Scientist: The target is TnpV protein from Eubacteriales, though the sequence may be only one domain of it. The binder is a nanobody, and residues in both chains are numbered sequentially, so antibody numbering schemes don't apply.
Target sequence: MAQNLTYTRCGDYLIPDIQLNHTSDKPLGKYGRMRRAFLVENNPILLDDMILTGTLFPHLWEIDETARRRVKQIMTELLEKNPAPDKVIQQLAWMQHMSSLKSQAEEIVNAELIFG
Starting nanobody: QVQLQESGGGLVAAGGSLRLSCAASGNLILYPGVGWYRQAPGKERELVASINWEGRTNYADSVKGRFTISRDNAKNTVYLAMASLKPEDTAVYYCAAARRLVFGGRYYRESDYDYWGQGTQVTVSS

This is the structural model for those sequences.
């Protein structure tokens, strides 16, 4: 237990990386980490409340899972409206197209989920 | 930021049907939650139906089995199909769109909606 204990800095606090109300071994993904960083900088009162009530990690986990599913759904719809060029013939154009749509989808989800 | 315009309201006899449409001025994919609310004179505005980005629907008990909400992101339109209309369905119907996701499997609440249409009158004669 103690050999595996790590800490995350949140403002003037060090928070142990022990999951409260833990129901899964899955690590926190990028959207959950982005949400945590946002709370540290923009709403430390809410962050403190979630730490004290043991709801922070469940919240970050749910953000992470929901954001992944939502990005996938948005990508599907964006590709339907904006078909990619041929991957084999126009590989560079295909990569640029996919990256542009992915950036758009992530911007949408960030506004819907993390910064709200 | 988005403009919502309802259409399809009017006068209909009890037992009749109507289909309301809500046209969004922007890309409906940006609004993970959309819904229909209604307000009769002298009453509070109440939920009729909502639908989220995954297609999960919620209906007021008073309209279950009679009304169907749907969304078509390609056409930027939300629909409310109303059947077996009753005089108590008489109200102004409002379309609403939410910019934010909701969590924990809960449904959208009235306070979650950021944008509202001007409303369309539905009158059901007895």
């Amino acid at each position: 237990m103690a050999q595996n204990l790590t800490y995350t800095r949140c403002g003037d606090y060090l928070i142990p990386d022990i999951q409260l109300n833990h129901t899964s071994d899955k690590p926190l993904g990028k959207y959950g980490r982005m949400r945590r960083a946002f709370l540290v900088e923009n709403n430390p009162i809410l962050l403190d409340d979630m730490i004290l009530t043991g709801t922070l990690f469940p919240h970050l986990w749910e953000i992470d899972e929901t954001a992944r599913r939502r990005v996938k759904q948005i990508m599907t719809e964006l590709l339907e409206k904006n078909p990619a060029p041929d991957k084999v013939i126009q590989q560079l154009a295909w990569m640029q197209h996919m990256s542009s749509l992915k950036s758009q989808a992530e911007e949408i989800v960030n506004a819907e989920l993390i910064f709200g | 930021q988005v403009q919502l315009q309802e259409s399809g309201g009017g006068l209909v006899a009890a037992g009749g049907s109507l289909r309301l449409s809500c046209a969004a001025s922007g890309n409906l994919i940006l609004y993970p939650g959309v819904g229909w609310y209604r307000q009769a004179p002298g009453k509070e505005r109440e939920l009729v139906a909502s639908i989220n980005w995954e297609g999960r629907t919620n209906y007021a008990d008073s309209v279950k089995g009679r009304f169907t909400i749907s969304r078509d992101n390609a056409k930027n339109t939300v629909y409310l199909a109303m059947a077996s209309l009753k005089p108590e369905d008489t109200a102004v119907y409002y379309c609403a769109a939410a910019r934010r996701l909701v969590f924990g499997g809960r449904y959208y609440r009235e306070s979650d909606y950021d944008y509202w249409g001007q409303g369309t009158q539905v009158t059901v004669s007895s």
What does the binding site look like?

Colleague: It is mostly helical and mixes two characters. Ile63, Ile74, Leu78, Ile108 and Leu113 offer greasy surface, while Arg69, Arg70, Lys81, Glu62, Glu77 and Glu112 surround it with charge. In the starting model, the nanobody's CDR1 lies near Arg70, Ile74, Glu77, Ile108 and Glu112. In CDR2, Trp53 covers Arg69, Arg70 and Gln73, and Glu54 forms a salt bridge with Arg69. CDR3 reaches Glu62, Ile63 and the target's C-terminal end. Nothing here has been checked by experiment: the structures and the outcomes are all model predictions.

Scientist: The starting design is the first template, then. Trial 1 is p.Ile29Met in CDR1. What does the isoleucine do?

Colleague: Its backbone hydrogen-bonds to target Arg70, and its side chain lies against Ile74 and Glu77. With methionine, computed binding stays about level, so the template is unchanged. Met29 keeps all those contacts and also reaches Leu78. Swapping one greasy side chain for another probably changes little here.

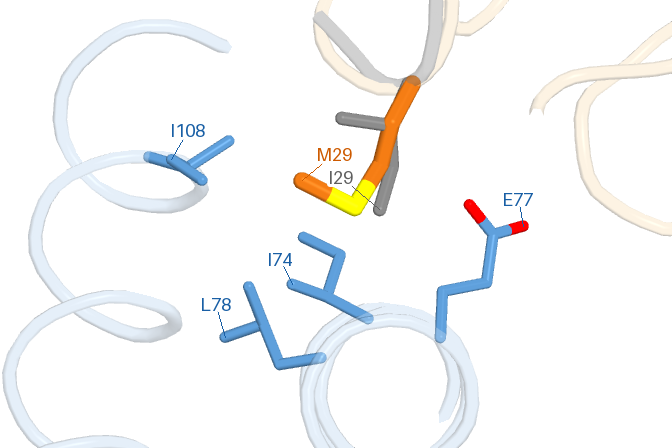
Close-up of p.Ile29Met, with the old side chain in gray, the new one in orange and target residues Ile74, Glu77, Leu78 and Ile108 in blue. Dashes in these pictures mark polar contacts in a single prediction; only those that persist from model to model count as bonds in the text.

Scientist: Trial 2 is p.Pro32Asp, also in CDR1. What is the proline touching?

Colleague: Pro32 rests against target Glu112. With aspartate in its place, computed binding goes down sharply, and the template stays. The model finds no reliable placement for this variant, so there are no new contacts to read. Aspartate and Glu112 are both negative, so repulsion may contribute.

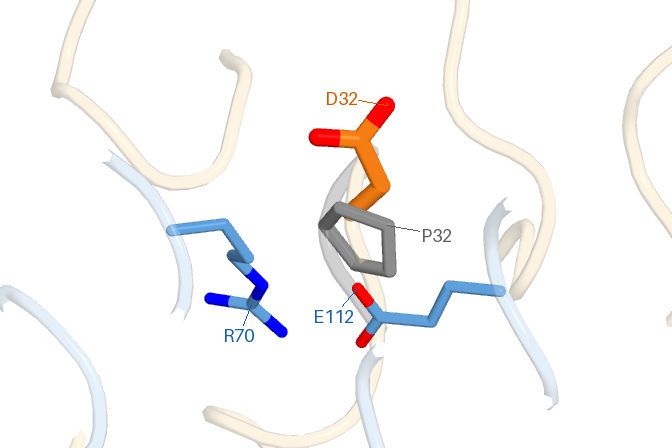
Close-up of p.Pro32Asp, laid onto the earlier design's pose, with target residues Arg70 and Glu112.

Scientist: Trial 3 moves to CDR3 with p.Gly104Asn. Glycine has no side chain, so what is its role?

Colleague: Its backbone hydrogen-bonds to target Glu62. The edit leaves computed binding essentially where it was, and the template is kept. Asn104 makes the same backbone hydrogen bond, and its side chain adds no listed contact. That probably explains the flat result.

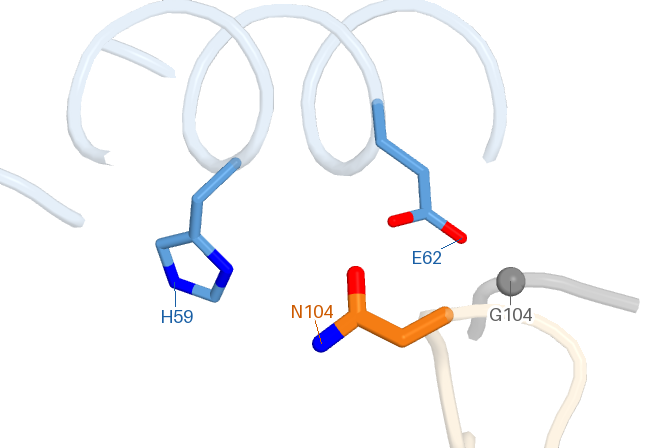
Close-up of p.Gly104Asn, with target residues His59 and Glu62.

Scientist: Trial 4 is p.Phe103Arg, next door in CDR3. What does the phenylalanine contribute?

Colleague: It sits against target Ile63 and Leu113, two greasy residues. The arginine version is predicted to bind more weakly, so it is not carried forward. The binding pose itself shifts, and Arg103 now forms a salt bridge with target Asp49, away from the original patch. A likely reason is that a positive charge suits Ile63 and Leu113 poorly, and the new salt bridge doesn't make up for losing them.

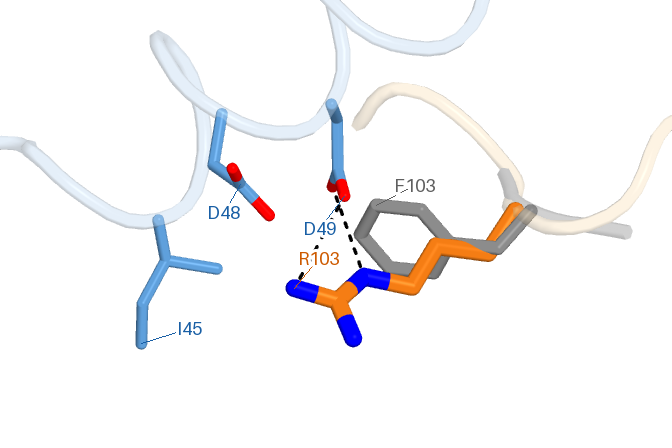
Close-up of p.Phe103Arg, with the old binder laid onto the new pose and target residues Ile45, Asp48 and Asp49.

Scientist: Trial 5 returns to position 32 with p.Pro32Tyr. The proline still rests on Glu112, but tyrosine is uncharged. What happens?

Colleague: Computed binding falls steeply, and the template stands. Once more the model settles on no dependable pose. Since tyrosine carries no charge, repulsion from Glu112 can't be the whole story at this position. What both variants lose is proline's compact, rigid ring, which may help hold CDR1 in shape.

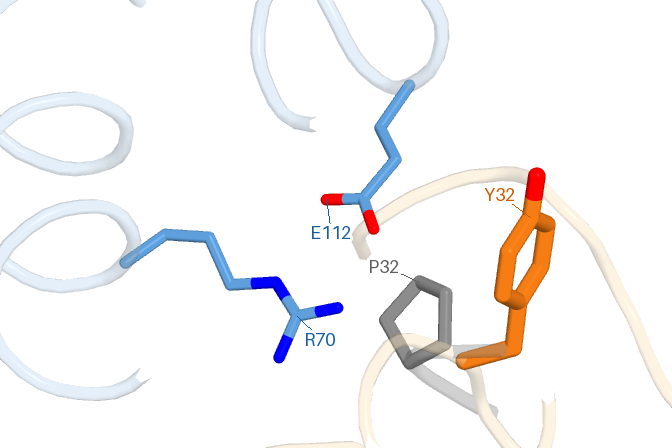
Close-up of p.Pro32Tyr, laid onto the earlier design's pose, with target residues Arg70 and Glu112.

Scientist: Trial 6 is p.Ile29Gln. The template still has Ile29 on Ile74 and Glu77, with its backbone bonded to Arg70. What does a polar side chain do there?

Colleague: The modelled interface deteriorates, so Ile29 stays. Gln29 touches only Glu77, and neighbouring Leu30 takes over both the backbone hydrogen bond to Arg70 and the contact with Ile74. In exchange, Leu30 leaves Ile108, Asn73 loses its hydrogen bond to Glu77, and Leu101 no longer touches Arg70. Trp53 does gain a backbone hydrogen bond to Gln73. The polar side chain is probably a poorer partner for Ile74.

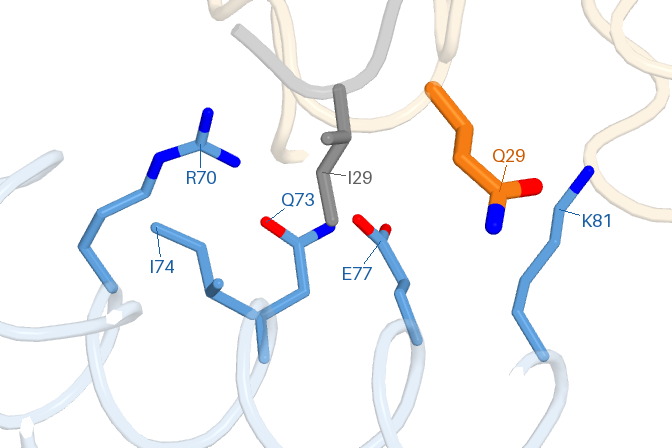
Close-up of p.Ile29Gln, with target residues Arg70, Gln73, Ile74, Glu77 and Lys81.

Scientist: Trial 7 keeps to that position with p.Ile29Tyr, replacing the same isoleucine contacts with a large aromatic ring. Where does it land?

Colleague: Computed binding goes up, and p.Ile29Tyr becomes part of the template. Tyr29 keeps the backbone hydrogen bond to Arg70 and the contacts with Ile74 and Glu77, then extends to Leu78 and Lys81. Methionine also reached Leu78 without a gain, so the added contact with Lys81, made by a larger aromatic side chain, may be what matters.

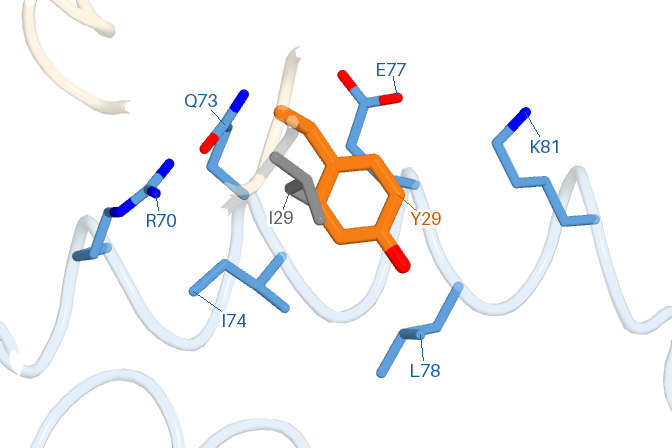
Close-up of p.Ile29Tyr, with target residues Arg70, Gln73, Ile74, Glu77, Leu78 and Lys81.

Scientist: Trial 8 is p.Arg100Gln in CDR3, on the template with Tyr29. How engaged is that arginine?

Colleague: Only lightly: it grazes target Ala111, Glu112, Phe115 and Gly116. Even so, the glutamine variant is predicted to bind far more weakly, and Arg100 remains. No trustworthy pose emerges for it. Losing a positive charge near Glu112 may hurt, but such slight contacts don't fully explain so large a drop.

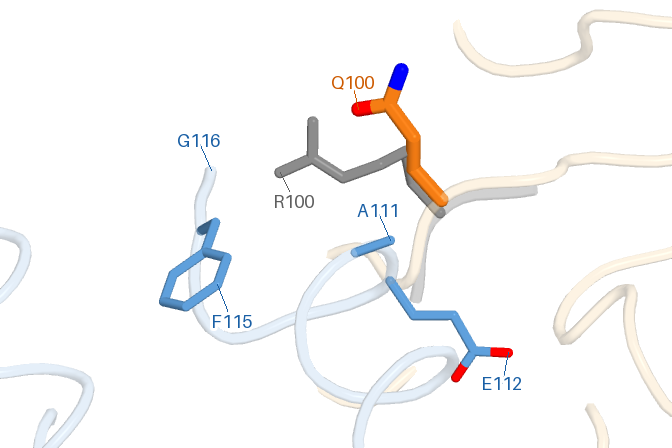
Close-up of p.Arg100Gln, laid onto the earlier design's pose, with target residues Ala111, Glu112, Phe115 and Gly116.

Scientist: Trial 9 trims its neighbour, p.Arg99Ala. Does Arg99 touch the target?

Colleague: It has just a marginal contact with Glu112. The modelled interface deteriorates badly, and the template is unchanged. The variant has no pose the model trusts. Alanine removes both the charge and most of the side chain, yet the contacts alone don't account for the size of the loss. Arg99 may matter more within the nanobody than against the target.

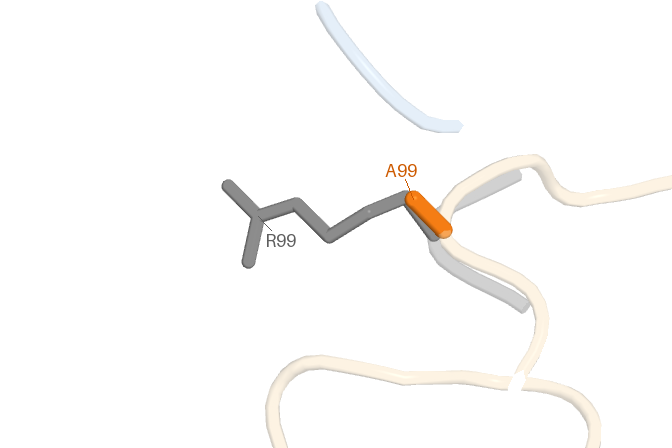
Close-up of p.Arg99Ala, laid onto the earlier design's pose, with no target residue close enough to be drawn.

Scientist: Trial 10 is p.Tyr31Trp in CDR1, one aromatic residue for another. What does Tyr31 touch?

Colleague: It just brushes target Arg70. The tryptophan variant is predicted to bind more weakly, so Tyr31 is retained. Trp31 has the same faint contact with Arg70, but Leu101 in CDR3 loses its own contact with that arginine. The bulkier ring may disturb its surroundings slightly.

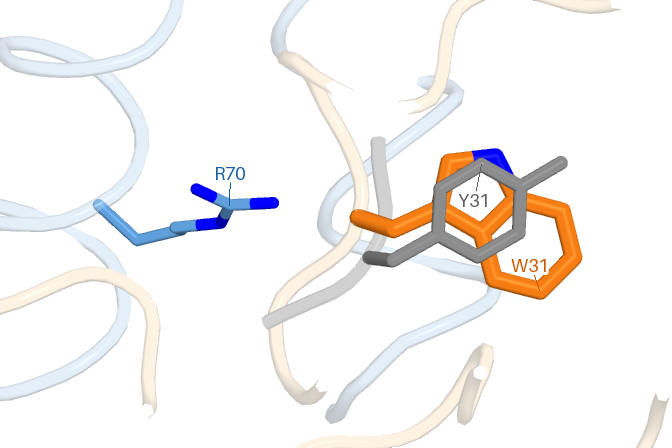
Close-up of p.Tyr31Trp, with target residue Arg70.

Scientist: Trial 11 changes that CDR3 leucine, p.Leu101Ile. What is it doing in the template?

Colleague: Leu101 lies against target Thr66, Arg70, Glu112 and Leu113, and its backbone hydrogen-bonds to the backbone of Glu112. With isoleucine, the modelled interface improves, and the edit joins Tyr29 in the template. The listed contacts are identical before and after, so they don't explain the gain. The two side chains are equally greasy and differ only in shape, so a better fit is possible but not shown.

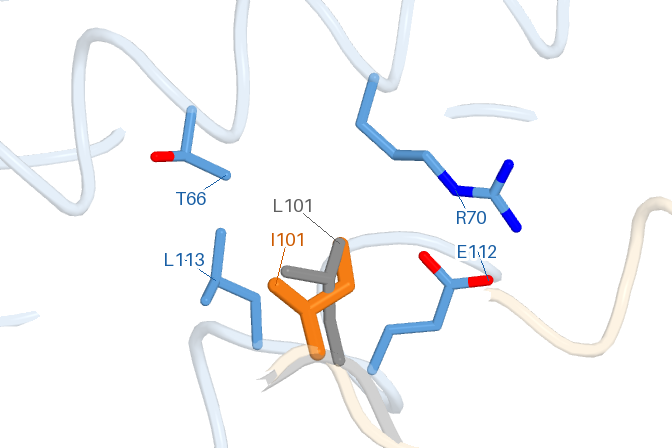
Close-up of p.Leu101Ile, with target residues Thr66, Arg70, Glu112 and Leu113.

Scientist: Trial 12 puts a charge at the same place, p.Ile101Glu. Ile101 has the contacts just described. What does glutamate do?

Colleague: Computed binding collapses, and Ile101 stays. The model can't place this variant with confidence. Glutamate swaps a greasy side chain for a negative one beside Glu112 and Leu113, so repulsion and the loss of greasy contact are both plausible causes.

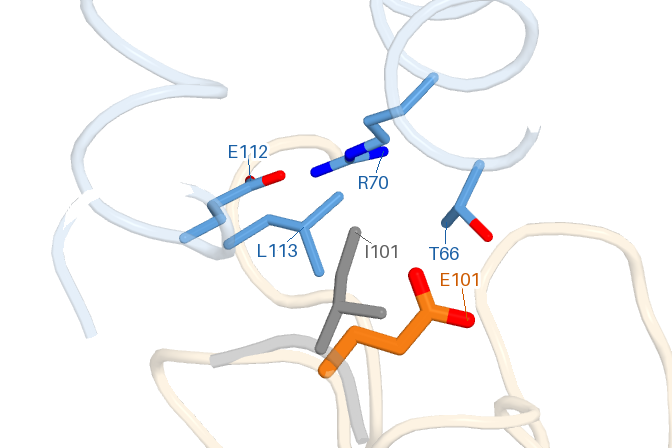
Close-up of p.Ile101Glu, laid onto the earlier design's pose, with target residues Thr66, Arg70, Glu112 and Leu113.

Scientist: Trial 13 goes back to position 103 with p.Phe103His. What does Phe103 touch in the current template?

Colleague: Target His59, Glu62, Ile63 and Leu113. Computed binding holds roughly steady with histidine, so the template keeps Phe103. His103 itself has only a faint contact with Glu62. Elsewhere, Tyr29 gains Leu78, Glu54 gains contact with Arg69, and Trp53 trades Arg69 for Thr66. Those shifts may offset what the smaller, more polar ring gives up.

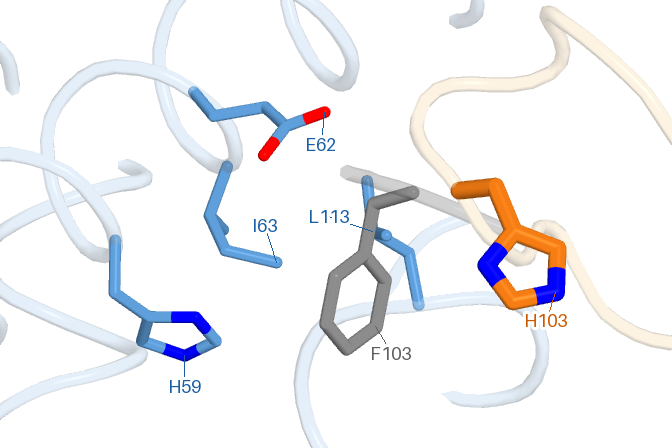
Close-up of p.Phe103His, with target residues His59, Glu62, Ile63 and Leu113.

Scientist: Trial 14 is p.Tyr29Ser. In the current template, what would the tyrosine be giving up?

Colleague: Contacts with Glu77 and Lys81, alongside its backbone hydrogen bond to Arg70. The serine variant is predicted to bind more weakly, and Tyr29 stays. Ser29 keeps the backbone bond and gains a hydrogen bond to Glu77, but it no longer covers Glu77 and Lys81. Serine is probably too small to replace the ring's contact surface.

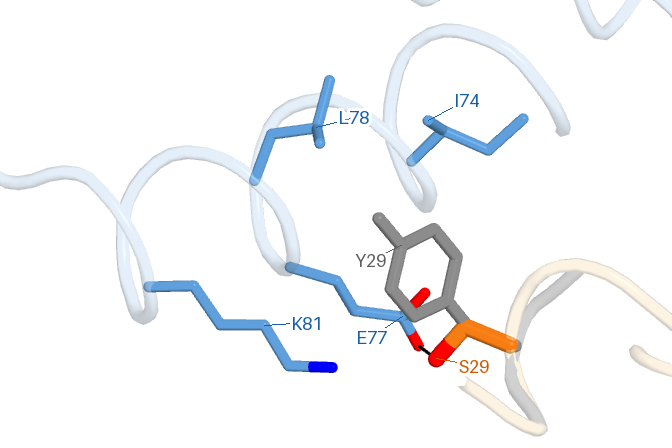
Close-up of p.Tyr29Ser, with target residues Ile74, Glu77, Leu78 and Lys81.

Scientist: Trial 15 is p.Phe103Tyr, with Phe103 still against His59, Glu62, Ile63 and Leu113. What does the added hydroxyl change?

Colleague: The edit is predicted to bind more tightly and enters the template. Tyr103 stays on His59 and Ile63, while the contacts with Glu62 and Leu113 drop off the list. Fewer contacts don't explain a gain. Tyrosine does keep the large aromatic ring while adding some polarity, which may suit this mixed patch.

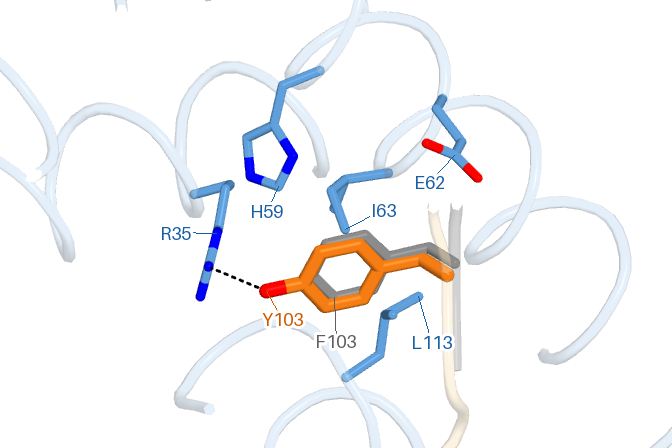
Close-up of p.Phe103Tyr, with target residues Arg35, His59, Glu62, Ile63 and Leu113.

Scientist: Which design is best overall?

Colleague: The one carrying p.Ile29Tyr/p.Leu101Ile/p.Phe103Tyr, predicted to bind far more tightly than the starting design. Its modelled pose is confident, and it also shows Asn27 hydrogen-bonded to target Lys81, a contact that can't be assigned to any one edit.
Final nanobody: QVQLQESGGGLVAAGGSLRLSCAASGNLYLYPGVGWYRQAPGKERELVASINWEGRTNYADSVKGRFTISRDNAKNTVYLAMASLKPEDTAVYYCAAARRIVYGGRYYRESDYDYWGQGTQVTVSS

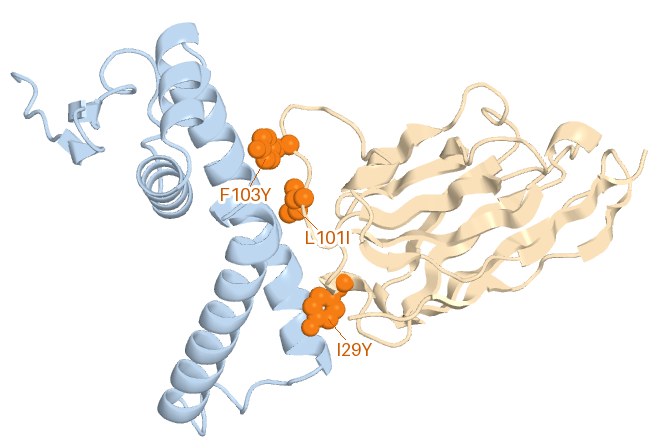
The whole final complex, with the target in pale blue, the binder in pale orange and the side chains that differ from the start as orange spheres.

Scientist: So what does this target want from a binder?

Colleague: At position 29, the predictions favor a large aromatic side chain that can reach Glu77 and Lys81. Tyrosine beats isoleucine there, methionine only matches isoleucine, and glutamine and serine fall short of the residues they replace. At 101, they favor a greasy side chain against Thr66, Arg70 and Leu113, isoleucine over leucine, and disfavor a negative charge beside Glu112. At 103, an aromatic ring near His59 and Ile63 does best, with tyrosine ahead of phenylalanine; histidine roughly matches phenylalanine, and arginine is worse.

Scientist: And the positions that are better left alone?

Colleague: Keep Pro32, since both replacements are predicted to be very costly. Keep Arg99 and Arg100 too, though each has been tried with only one replacement and their light contacts leave the reason open. Tyr31 is favored over tryptophan. Position 104 tolerates asparagine, apparently because the bond to Glu62 comes from the backbone. Trp53 and Glu54 cover the Arg69 side throughout the final model, but no edit tests them, so their importance is only inferred from their contacts.